Mutations in a minibinder against a Nocardioides SRPBCC family protein

The binder covered a surface of the target, an SRPBCC family protein from Nocardioides, where a helix bearing leucines and aromatic residues lies beside glycine- and proline-containing loops and lysine-bearing strands. All structures and binding effects described here were computed, and none has been tested by experiment.

Target sequence: MRYAQTATTSAPVQRLWAAVIDVERWPEWMETYESVRRNQPGPLRPGHTAHVKQKGLAGGDWTVTEFDEGSVFSWENVKPGVRFVGRHAVAAEPSGGSRVMLSFEASGPLSGLVRLFYGRKVRAYLDIEAARLAAAAVKVA

Starting binder, 64 residues: MKLEEAVELLKNEKTREEVLDFIRGFLRNHMGMDDEEVEELLSKASISDAAVLFVYAVRYKASQ

In silico complex, binder last:
Amino acid sequence: MRYAQTATTSAPVQRLWAAVIDVERWPEWMETYESVRRNQPGPLRPGHTAHVKQKGLAGGDWTVTEFDEGSVFSWENVKPGVRFVGRHAVAAEPSGGSRVMLSFEASGPLSGLVRLFYGRKVRAYLDIEAARLAAAAVKVA
Amino acid sequence: MKLEEAVELLKNEKTREEVLDFIRGFLRNHMGMDDEEVEELLSKASISDAAVLFVYAVRYKASQ
Repeated sequence: MRYAQTATTSAPVQRLWAAVIDVERWPEWMETYESVRRNQPGPLRPGHTAHVKQKGLAGGDWTVTEFDEGSVFSWENVKPGVRFVGRHAVAAEPSGGSRVMLSFEASGPLSGLVRLFYGRKVRAYLDIEAARLAAAAVKVA
Repeated sequence: MKLEEAVELLKNEKTREEVLDFIRGFLRNHMGMDDEEVEELLSKASISDAAVLFVYAVRYKASQ
């Protein structure tokens, strides 16, 4: 299963990125999140983990697997029979402002059941989350 | 265990609840689901869906 969504904002890319990496504040901006709690101090980097709980989805620990400052971060949650990957990228728009690009991937033997039971919710959540991150970038933190 | 065997165990009234309890344990202990999430999933699952979960849960347990 794979789904991607984008949203644009008038904010500069640096402000959009600041919202994207401020993961513990996501529940303040995105109604799809119940909680995000980081397990290590300091700036996000590969190997850092966070416990993530979204409404109506199983909670769990996500591990940062990719971090390119000002550009992209990805994390994964590996469970028996399924691996989830969330990717968060930003880019400046040629005409001014910036865009956020979110993608979700589920792979493994149980991924077909994940798509069947949660596919609509995951797609709806990504649509919401892209819009809310773009909006958060315009507002003063 | 084969998928067809799992389906037959879920159709059989004498074995169904034991199979479902095994699935519940797997979902709670290894998939990170709470009790309400487990029951919601199982309330929507077909016998085929539950059988897939059971086959994988048994395979996972055997591999530990």

At the start, binder Phe26 in helix 2 and loop residues His30 and Met31 gathered around target Pro80. Binder helix 3 reached target Lys53, Phe117 and Tyr118, while helix 4 spanned the hydrophobic stretch from target Pro80 across Leu110 and Leu113. Every mutation was made in the binder, on the best design so far, called the parent sequence.

Mutant 1 combined Phe22 to Leu, Asp49 to Pro and Tyr56 to Gln, and ranked far lower than the starting design. It could not be placed reliably on the target. Phe22 had made no lasting target contact, Asp49 had touched target Leu113 and Phe117, and Tyr56 had covered target Pro80, Gly81, Pro109 and Leu110. Proline may have distorted helix 4, but the mutations were not separated.

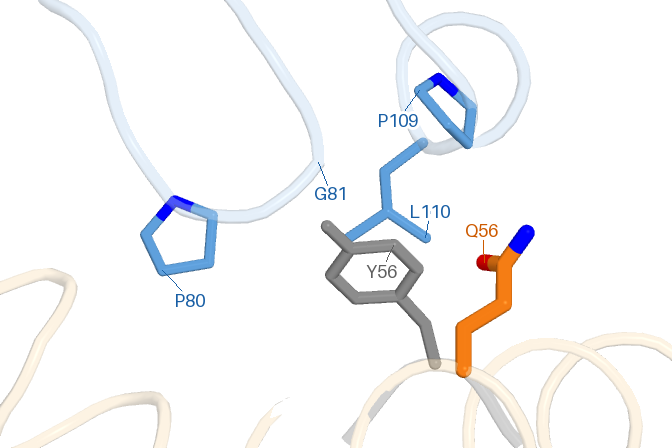
Tyr56 to Gln, overlaid on the parent pose near target Pro80, Gly81, Pro109 and Leu110, with the old side chain gray, the new one orange and target residues blue. Dashes in these pictures mark polar contacts in a single prediction; a bond that most other predictions lack is treated as absent in the text.

Mutant 2, with His30 to Pro, Met31 to Phe and Tyr56 to Gln, was predicted to bind better. Pro30 stayed against target Pro80 and formed a backbone hydrogen bond to Lys79, as Met31 had done. Phe31 extended to target Val82 and Leu110, whereas Gln56 retained only Pro109 and Leu110, and binder Glu37 lost its salt bridge to target Lys53. Wider hydrophobic coverage from the loop may have outweighed the losses, though no single mutation could be credited. All three were carried forward.

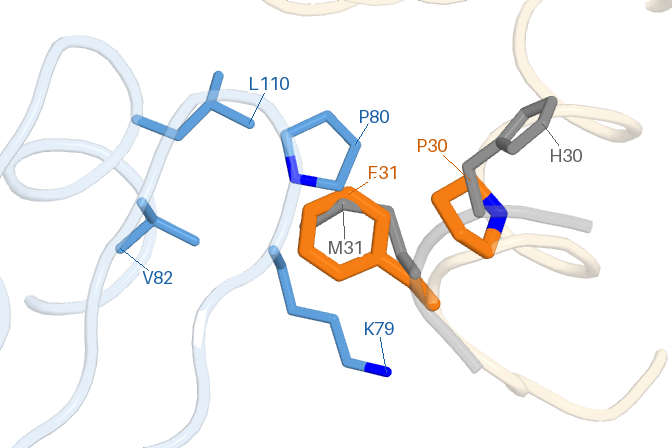
Met31 to Phe and His30 to Pro beside target Lys79, Pro80, Val82 and Leu110.

Mutant 3 changed Leu53 to Ile in helix 4 and ranked higher. The side chain kept target Leu113 but left Leu110. In the binder loop, Phe31 left target Pro80 and gained a backbone hydrogen bond to Lys79, Gly32 bonded backbone to backbone with target Gly59, and Met33 met target Ala58. The beta-branched isoleucine may have let the binder settle differently. It joined the parent sequence.

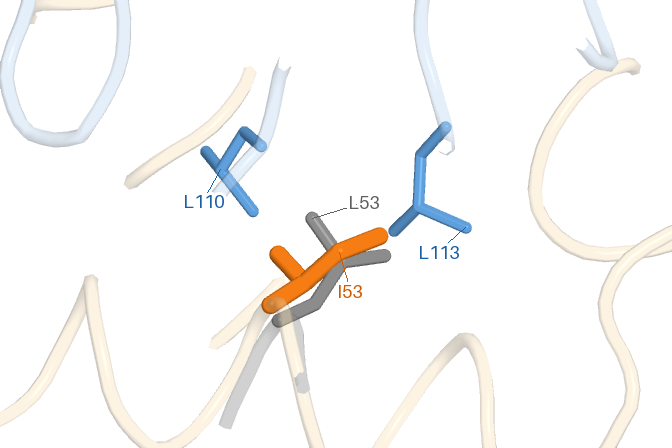
Leu53 to Ile with target Leu110 and Leu113.

In mutant 4, Ile53 to Lys was predicted to weaken binding greatly. No dependable complex emerged. Isoleucine had rested against target Leu113, where lysine would probably bury a charge on a nonpolar surface.

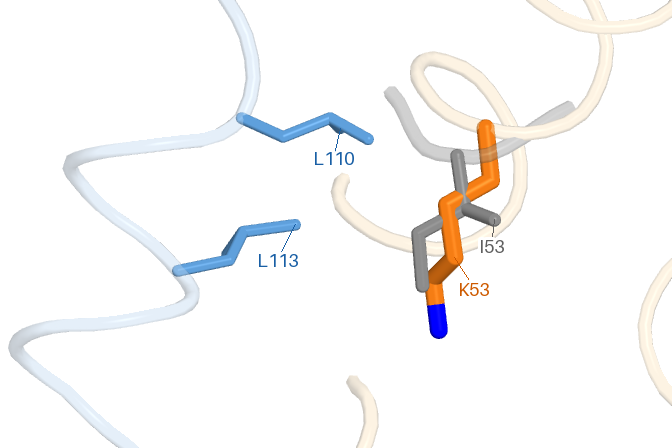
Ile53 to Lys, overlaid on the parent pose near target Leu110 and Leu113.

Mutant 5, Phe26 to Met, was strongly disfavored by the calculation. Its position on the target was uncertain. The helix 2 phenylalanine had lain against target Pro80, and since flat aromatic rings pair well with proline, flexible methionine was probably a poor substitute.

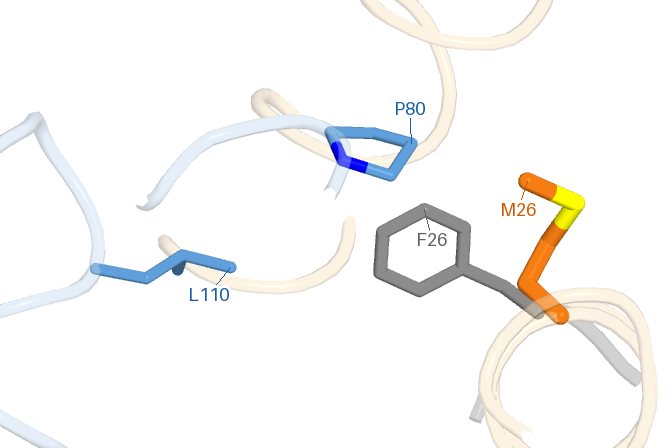
Phe26 to Met, overlaid on the parent pose near target Pro80 and Leu110.

Mutant 6 carried Gly32 to Pro, Val52 to Asn and Tyr60 to Gln, and ranked much lower. It had no well-defined binding mode. In the parent sequence, these positions had met target Gly59, Leu113 and Pro80, respectively. Proline restricts the backbone and lacks an amide hydrogen, while the other mutations removed nonpolar surface from helix 4. Any of these could have contributed.

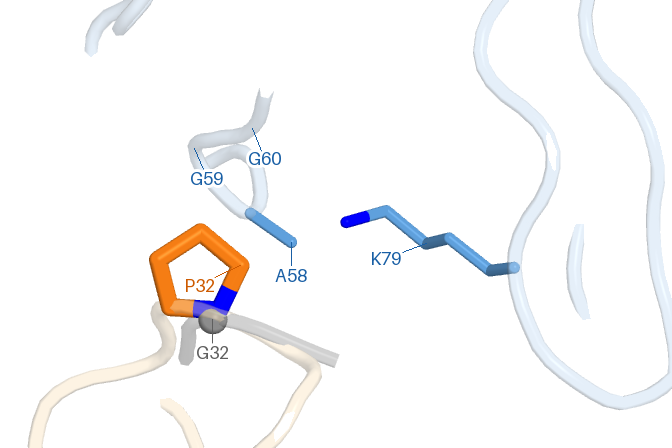
Gly32 to Pro, overlaid on the parent pose near target Ala58, Gly59, Gly60 and Lys79.

Gly32 to Glu, in mutant 7, was predicted to strengthen binding. Glycine's backbone bond to target Gly59 gave way to a glutamate that lay along Gly59 and hydrogen bonded to target His51. Binder Phe31 took over the Gly59 backbone bond and traded target Leu110 for Ala58, while the bond to target Lys79 passed to binder Pro30. The long polar side chain apparently added a partner without sacrificing the loop's backbone anchoring. This mutant became the parent sequence.

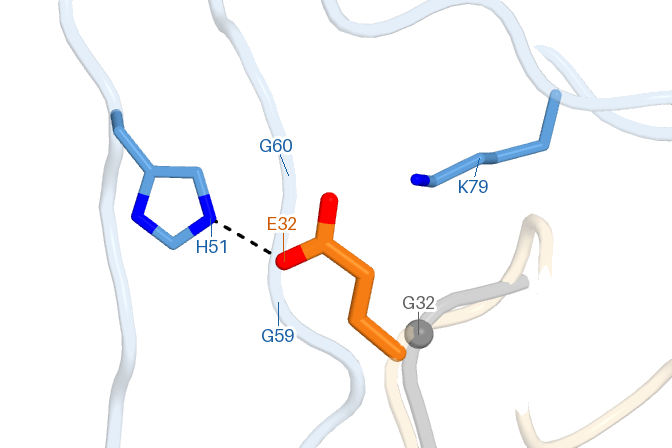
Gly32 to Glu with target His51, Gly59, Gly60 and Lys79.

Mutant 8 brought together Leu41 to Gln, Ile53 to Leu and Gln56 to Phe, and was predicted to bind far worse. Positions 41 and 56 kept their partners, and Leu53 even added target Leu110 and Phe117. However, binder Glu37, which in the parent sequence again paired with target Lys53 and also bonded to the Gly56 backbone, moved to target Tyr118 and Lys121. That shift, a polar Gln41 against target Phe117, or the return of leucine could have been responsible.

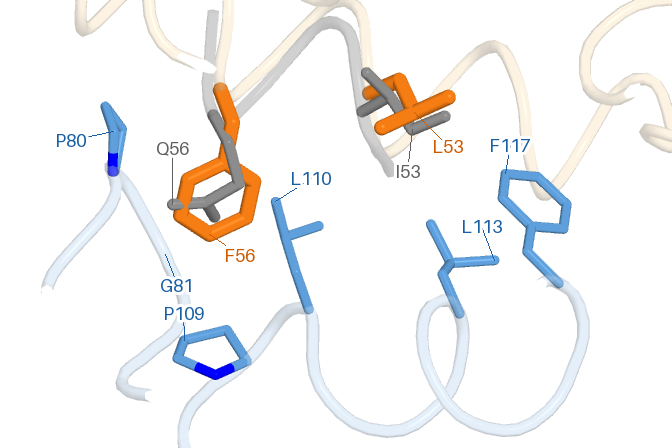
Gln56 to Phe and Ile53 to Leu with target Pro80, Gly81, Pro109, Leu110, Leu113 and Phe117.

With Glu32 to Tyr, Leu41 to Ile and Tyr60 to Lys, mutant 9 ranked far lower. No reliable arrangement was found, so the cause remained unclear. The replaced residues had supplied the hydrogen bond to target His51, a helix 3 contact with target Phe117 and an aromatic face against target Pro80.

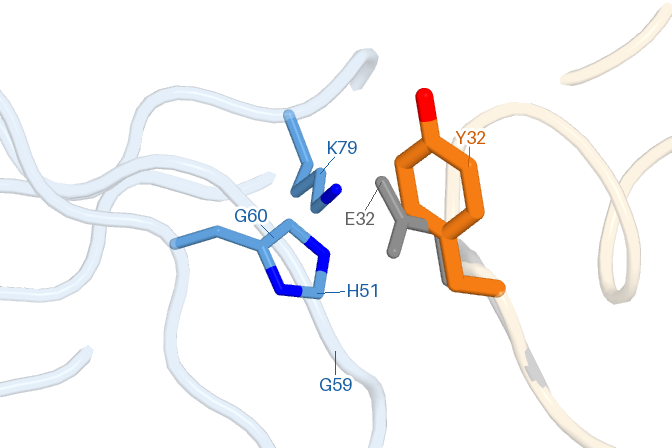
Glu32 to Tyr, overlaid on the parent pose near target His51, Gly59, Gly60 and Lys79.

Mutant 10 introduced Glu32 to Ser, Asp49 to Ile and Ile53 to Val, which together were predicted to weaken binding sharply. Ser32 lost target His51 and only grazed Ala58, and binder Phe31 lost its backbone bond to target Gly59. In helix 4, Ile49 exchanged target Phe117 for Leu116, and Val53 merely brushed Leu110 and Leu113. Serine and valine both seemed too short to maintain the earlier contacts.

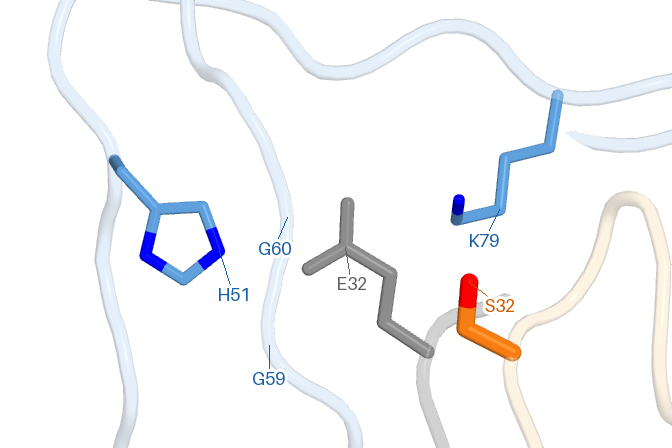
Glu32 to Ser with target His51, Gly59, Gly60 and Lys79.

Glu32 to Asp, Ile53 to Leu and Tyr60 to Phe made up mutant 11, which the calculation heavily disfavored. Leu53 and Phe60 still met target Leu113 and Pro80, but Asp32 found no stable partner, and the binder loop lost its backbone bonds to target Lys79 and Gly59. This suggested that negative charge alone was insufficient at position 32, although the other mutations may have helped dislodge the loop.

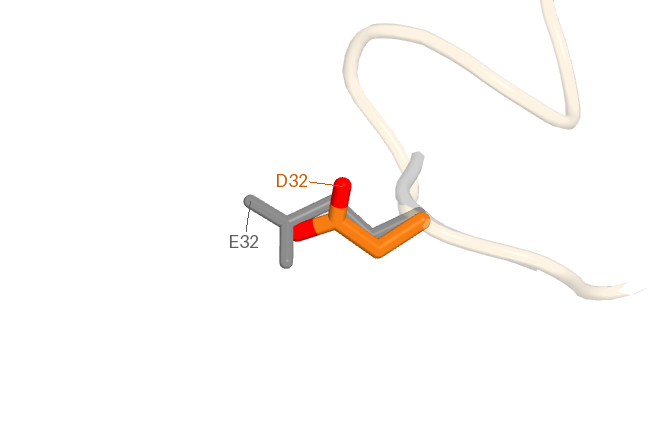
Glu32 to Asp, with the parent binder overlaid on the new pose and no target residue close enough to draw.

Mutant 12 contained Phe26 to Leu, Ala45 to Val and Tyr60 to Glu, and was predicted to bind much worse. Its placement was unresolved. Ala45 had only skimmed target Phe117, whereas Phe26 and Tyr60 had both pressed on target Pro80. Losing those rings, one of them to a charged group, was a plausible cause.

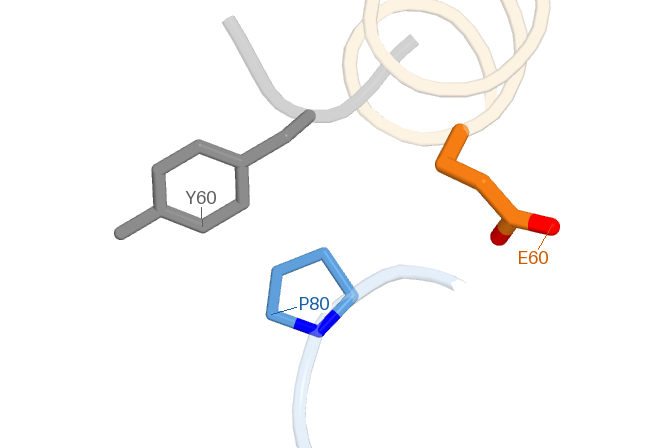
Tyr60 to Glu, overlaid on the parent pose near target Pro80.

Mutant 13, with Phe31 to Val, Asp49 to Trp and Ile53 to Trp, ranked far below the parent sequence. It gave no trustworthy complex. Valine probably could not span target Ala58, Lys79 and Val82 as phenylalanine had, and the tryptophans may have crowded the space between binder helix 4 and target Leu113.

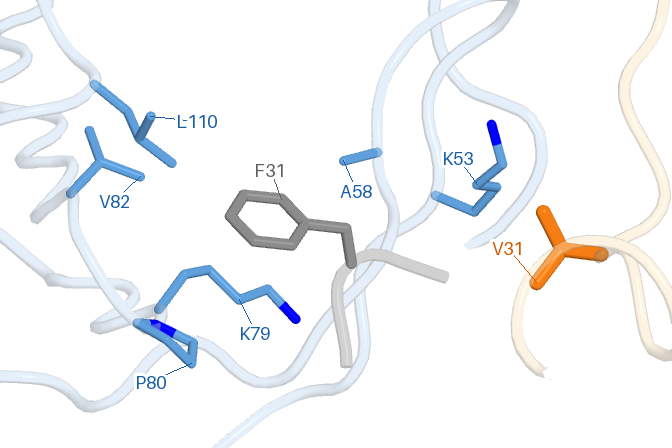
Phe31 to Val, overlaid on the parent pose near target Lys53, Ala58, Lys79, Pro80, Val82 and Leu110.

In mutant 14, Glu32 to Asp, Ile53 to Leu and Gln56 to Tyr were strongly disfavored by the calculation. Asp32 touched target Gly59 but missed His51. Leu53 and Tyr56 kept the existing partners, and binder Leu41 added target Tyr118. As in mutant 11, the shorter acid and the return of leucine were both suspects, though the modest contact changes did not fully explain so large a drop.

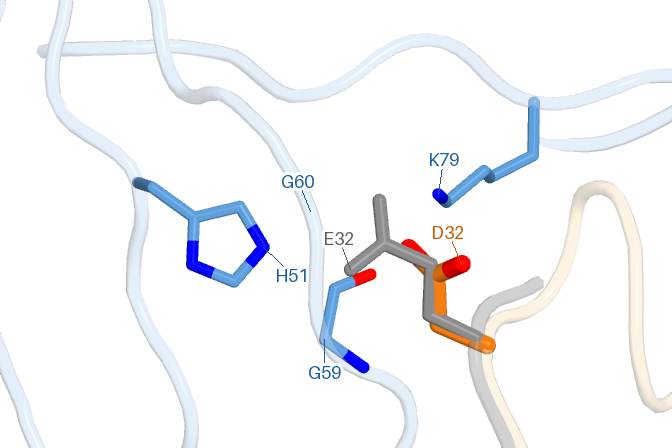
Glu32 to Asp with target His51, Gly59, Gly60 and Lys79.

Mutant 15 changed Phe31 to Leu, Glu32 to Pro and Ile53 to Val, and was predicted to bind far worse. The binder found no clear place on the target. It had lost the ring that met target Val82, the acid that reached His51 and some bulk beside Leu113. Proline may also have bent the loop away from target Gly59.

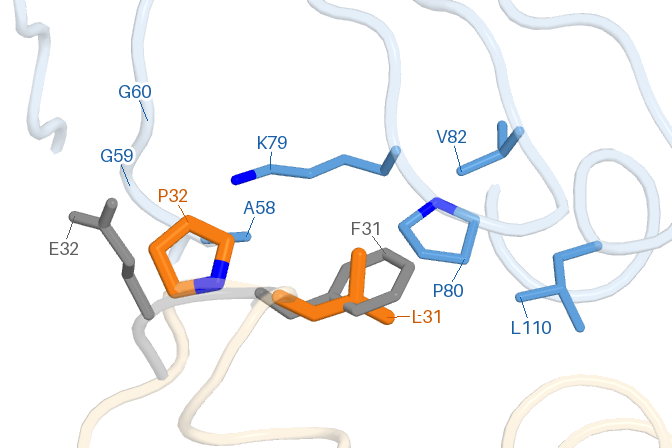
Glu32 to Pro and Phe31 to Leu, overlaid on the parent pose near target Ala58, Gly59, Lys79, Pro80 and Val82.

Mutant 16 combined Glu4 to Ser, Lys44 to Gly and Asp49 to His, and ranked much lower. Position 4 in helix 1 had no persistent target contact either way. Lys44 and Asp49 had both adjoined target Phe117, but Gly44 now grazed target Pro80, and His49 lay against Lys79 and bonded to the Pro80 backbone. The binder had apparently shifted across the surface, perhaps because glycine loosened helix 3 or histidine preferred the new site.

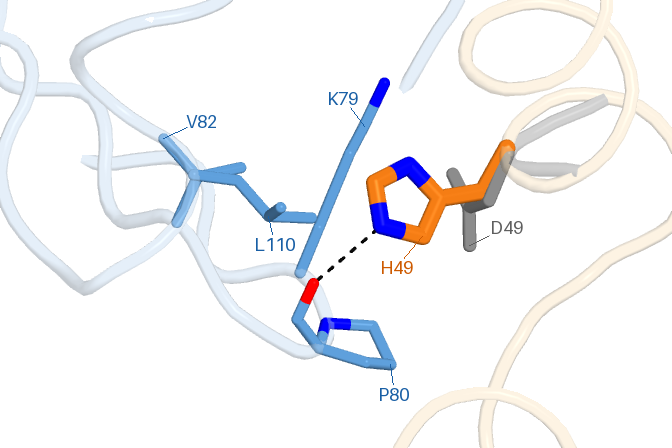
Asp49 to His near target Lys79, Pro80, Val82 and Leu110, with the parent binder overlaid on the new pose.

Pro30 to Leu, in mutant 17, left predicted binding essentially unchanged. Leucine preserved the contact with target Pro80 and the hydrogen bond to Lys79, while binder Met33 lost target Ala58. Because that bond came from the backbone, either side chain could plausibly support it. The parent sequence kept Pro30.

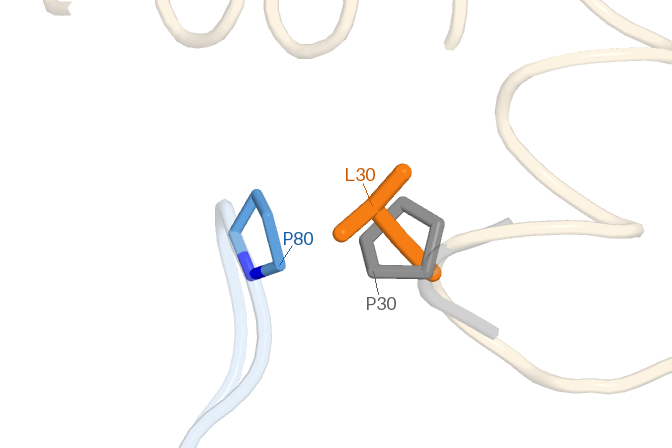
Pro30 to Leu beside target Pro80.

Mutant 18, Ala45 to Leu, ranked about level with the parent sequence. The larger loop residue made fuller contact with target Phe117, and binder Leu41 gained target Tyr118. The contacts did not explain why this added hydrophobic coverage brought no benefit. Ala45 was retained.

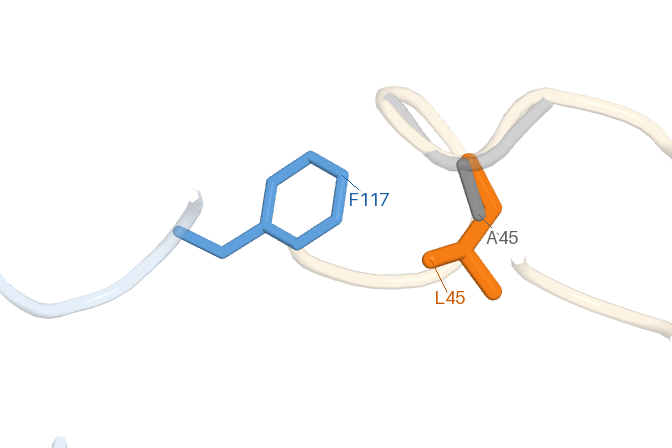
Ala45 to Leu beside target Phe117.

The best design overall was mutant 7, carrying His30 to Pro, Met31 to Phe, Gly32 to Glu, Leu53 to Ile and Tyr56 to Gln. It ranked far higher than the starting design, and its interface was predicted with confidence.

Final binder: MKLEEAVELLKNEKTREEVLDFIRGFLRNPFEMDDEEVEELLSKASISDAAVIFVQAVRYKASQ

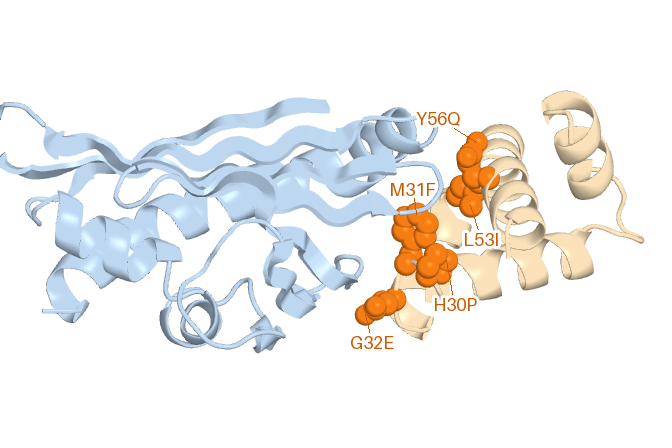
The final complex, with the target pale blue, the binder pale orange and side chains that differ from the start as orange spheres.

For this target, the predictions favored a binder loop anchored through its backbone to target Lys79 and Gly59. That loop did best with phenylalanine at position 31 against target Ala58, Lys79 and Val82, although this was never tested alone, and a glutamate at 32 long enough to reach target His51. Position 30 accepted proline or leucine. Single mutations also supported an aromatic ring at binder position 26 against target Pro80, and isoleucine over leucine or lysine at 53 against target Leu113. The favored interface further kept binder Glu37 paired with target Lys53, binder Leu41, Lys44, Asp49 and Val52 along target Leu113 and Phe117, binder Gln56 beside target Pro109, and binder Tyr60 on target Pro80.

The predictions argued against a positive charge at binder position 53 and against losing the ring at 26. With less certainty, because the mutations came in groups, they also disfavored smaller residues at 31, short, aromatic or proline replacements at 32, and nonaromatic polar residues at 60. Extra hydrophobic contact, as at position 45, was not enough by itself to improve predicted binding.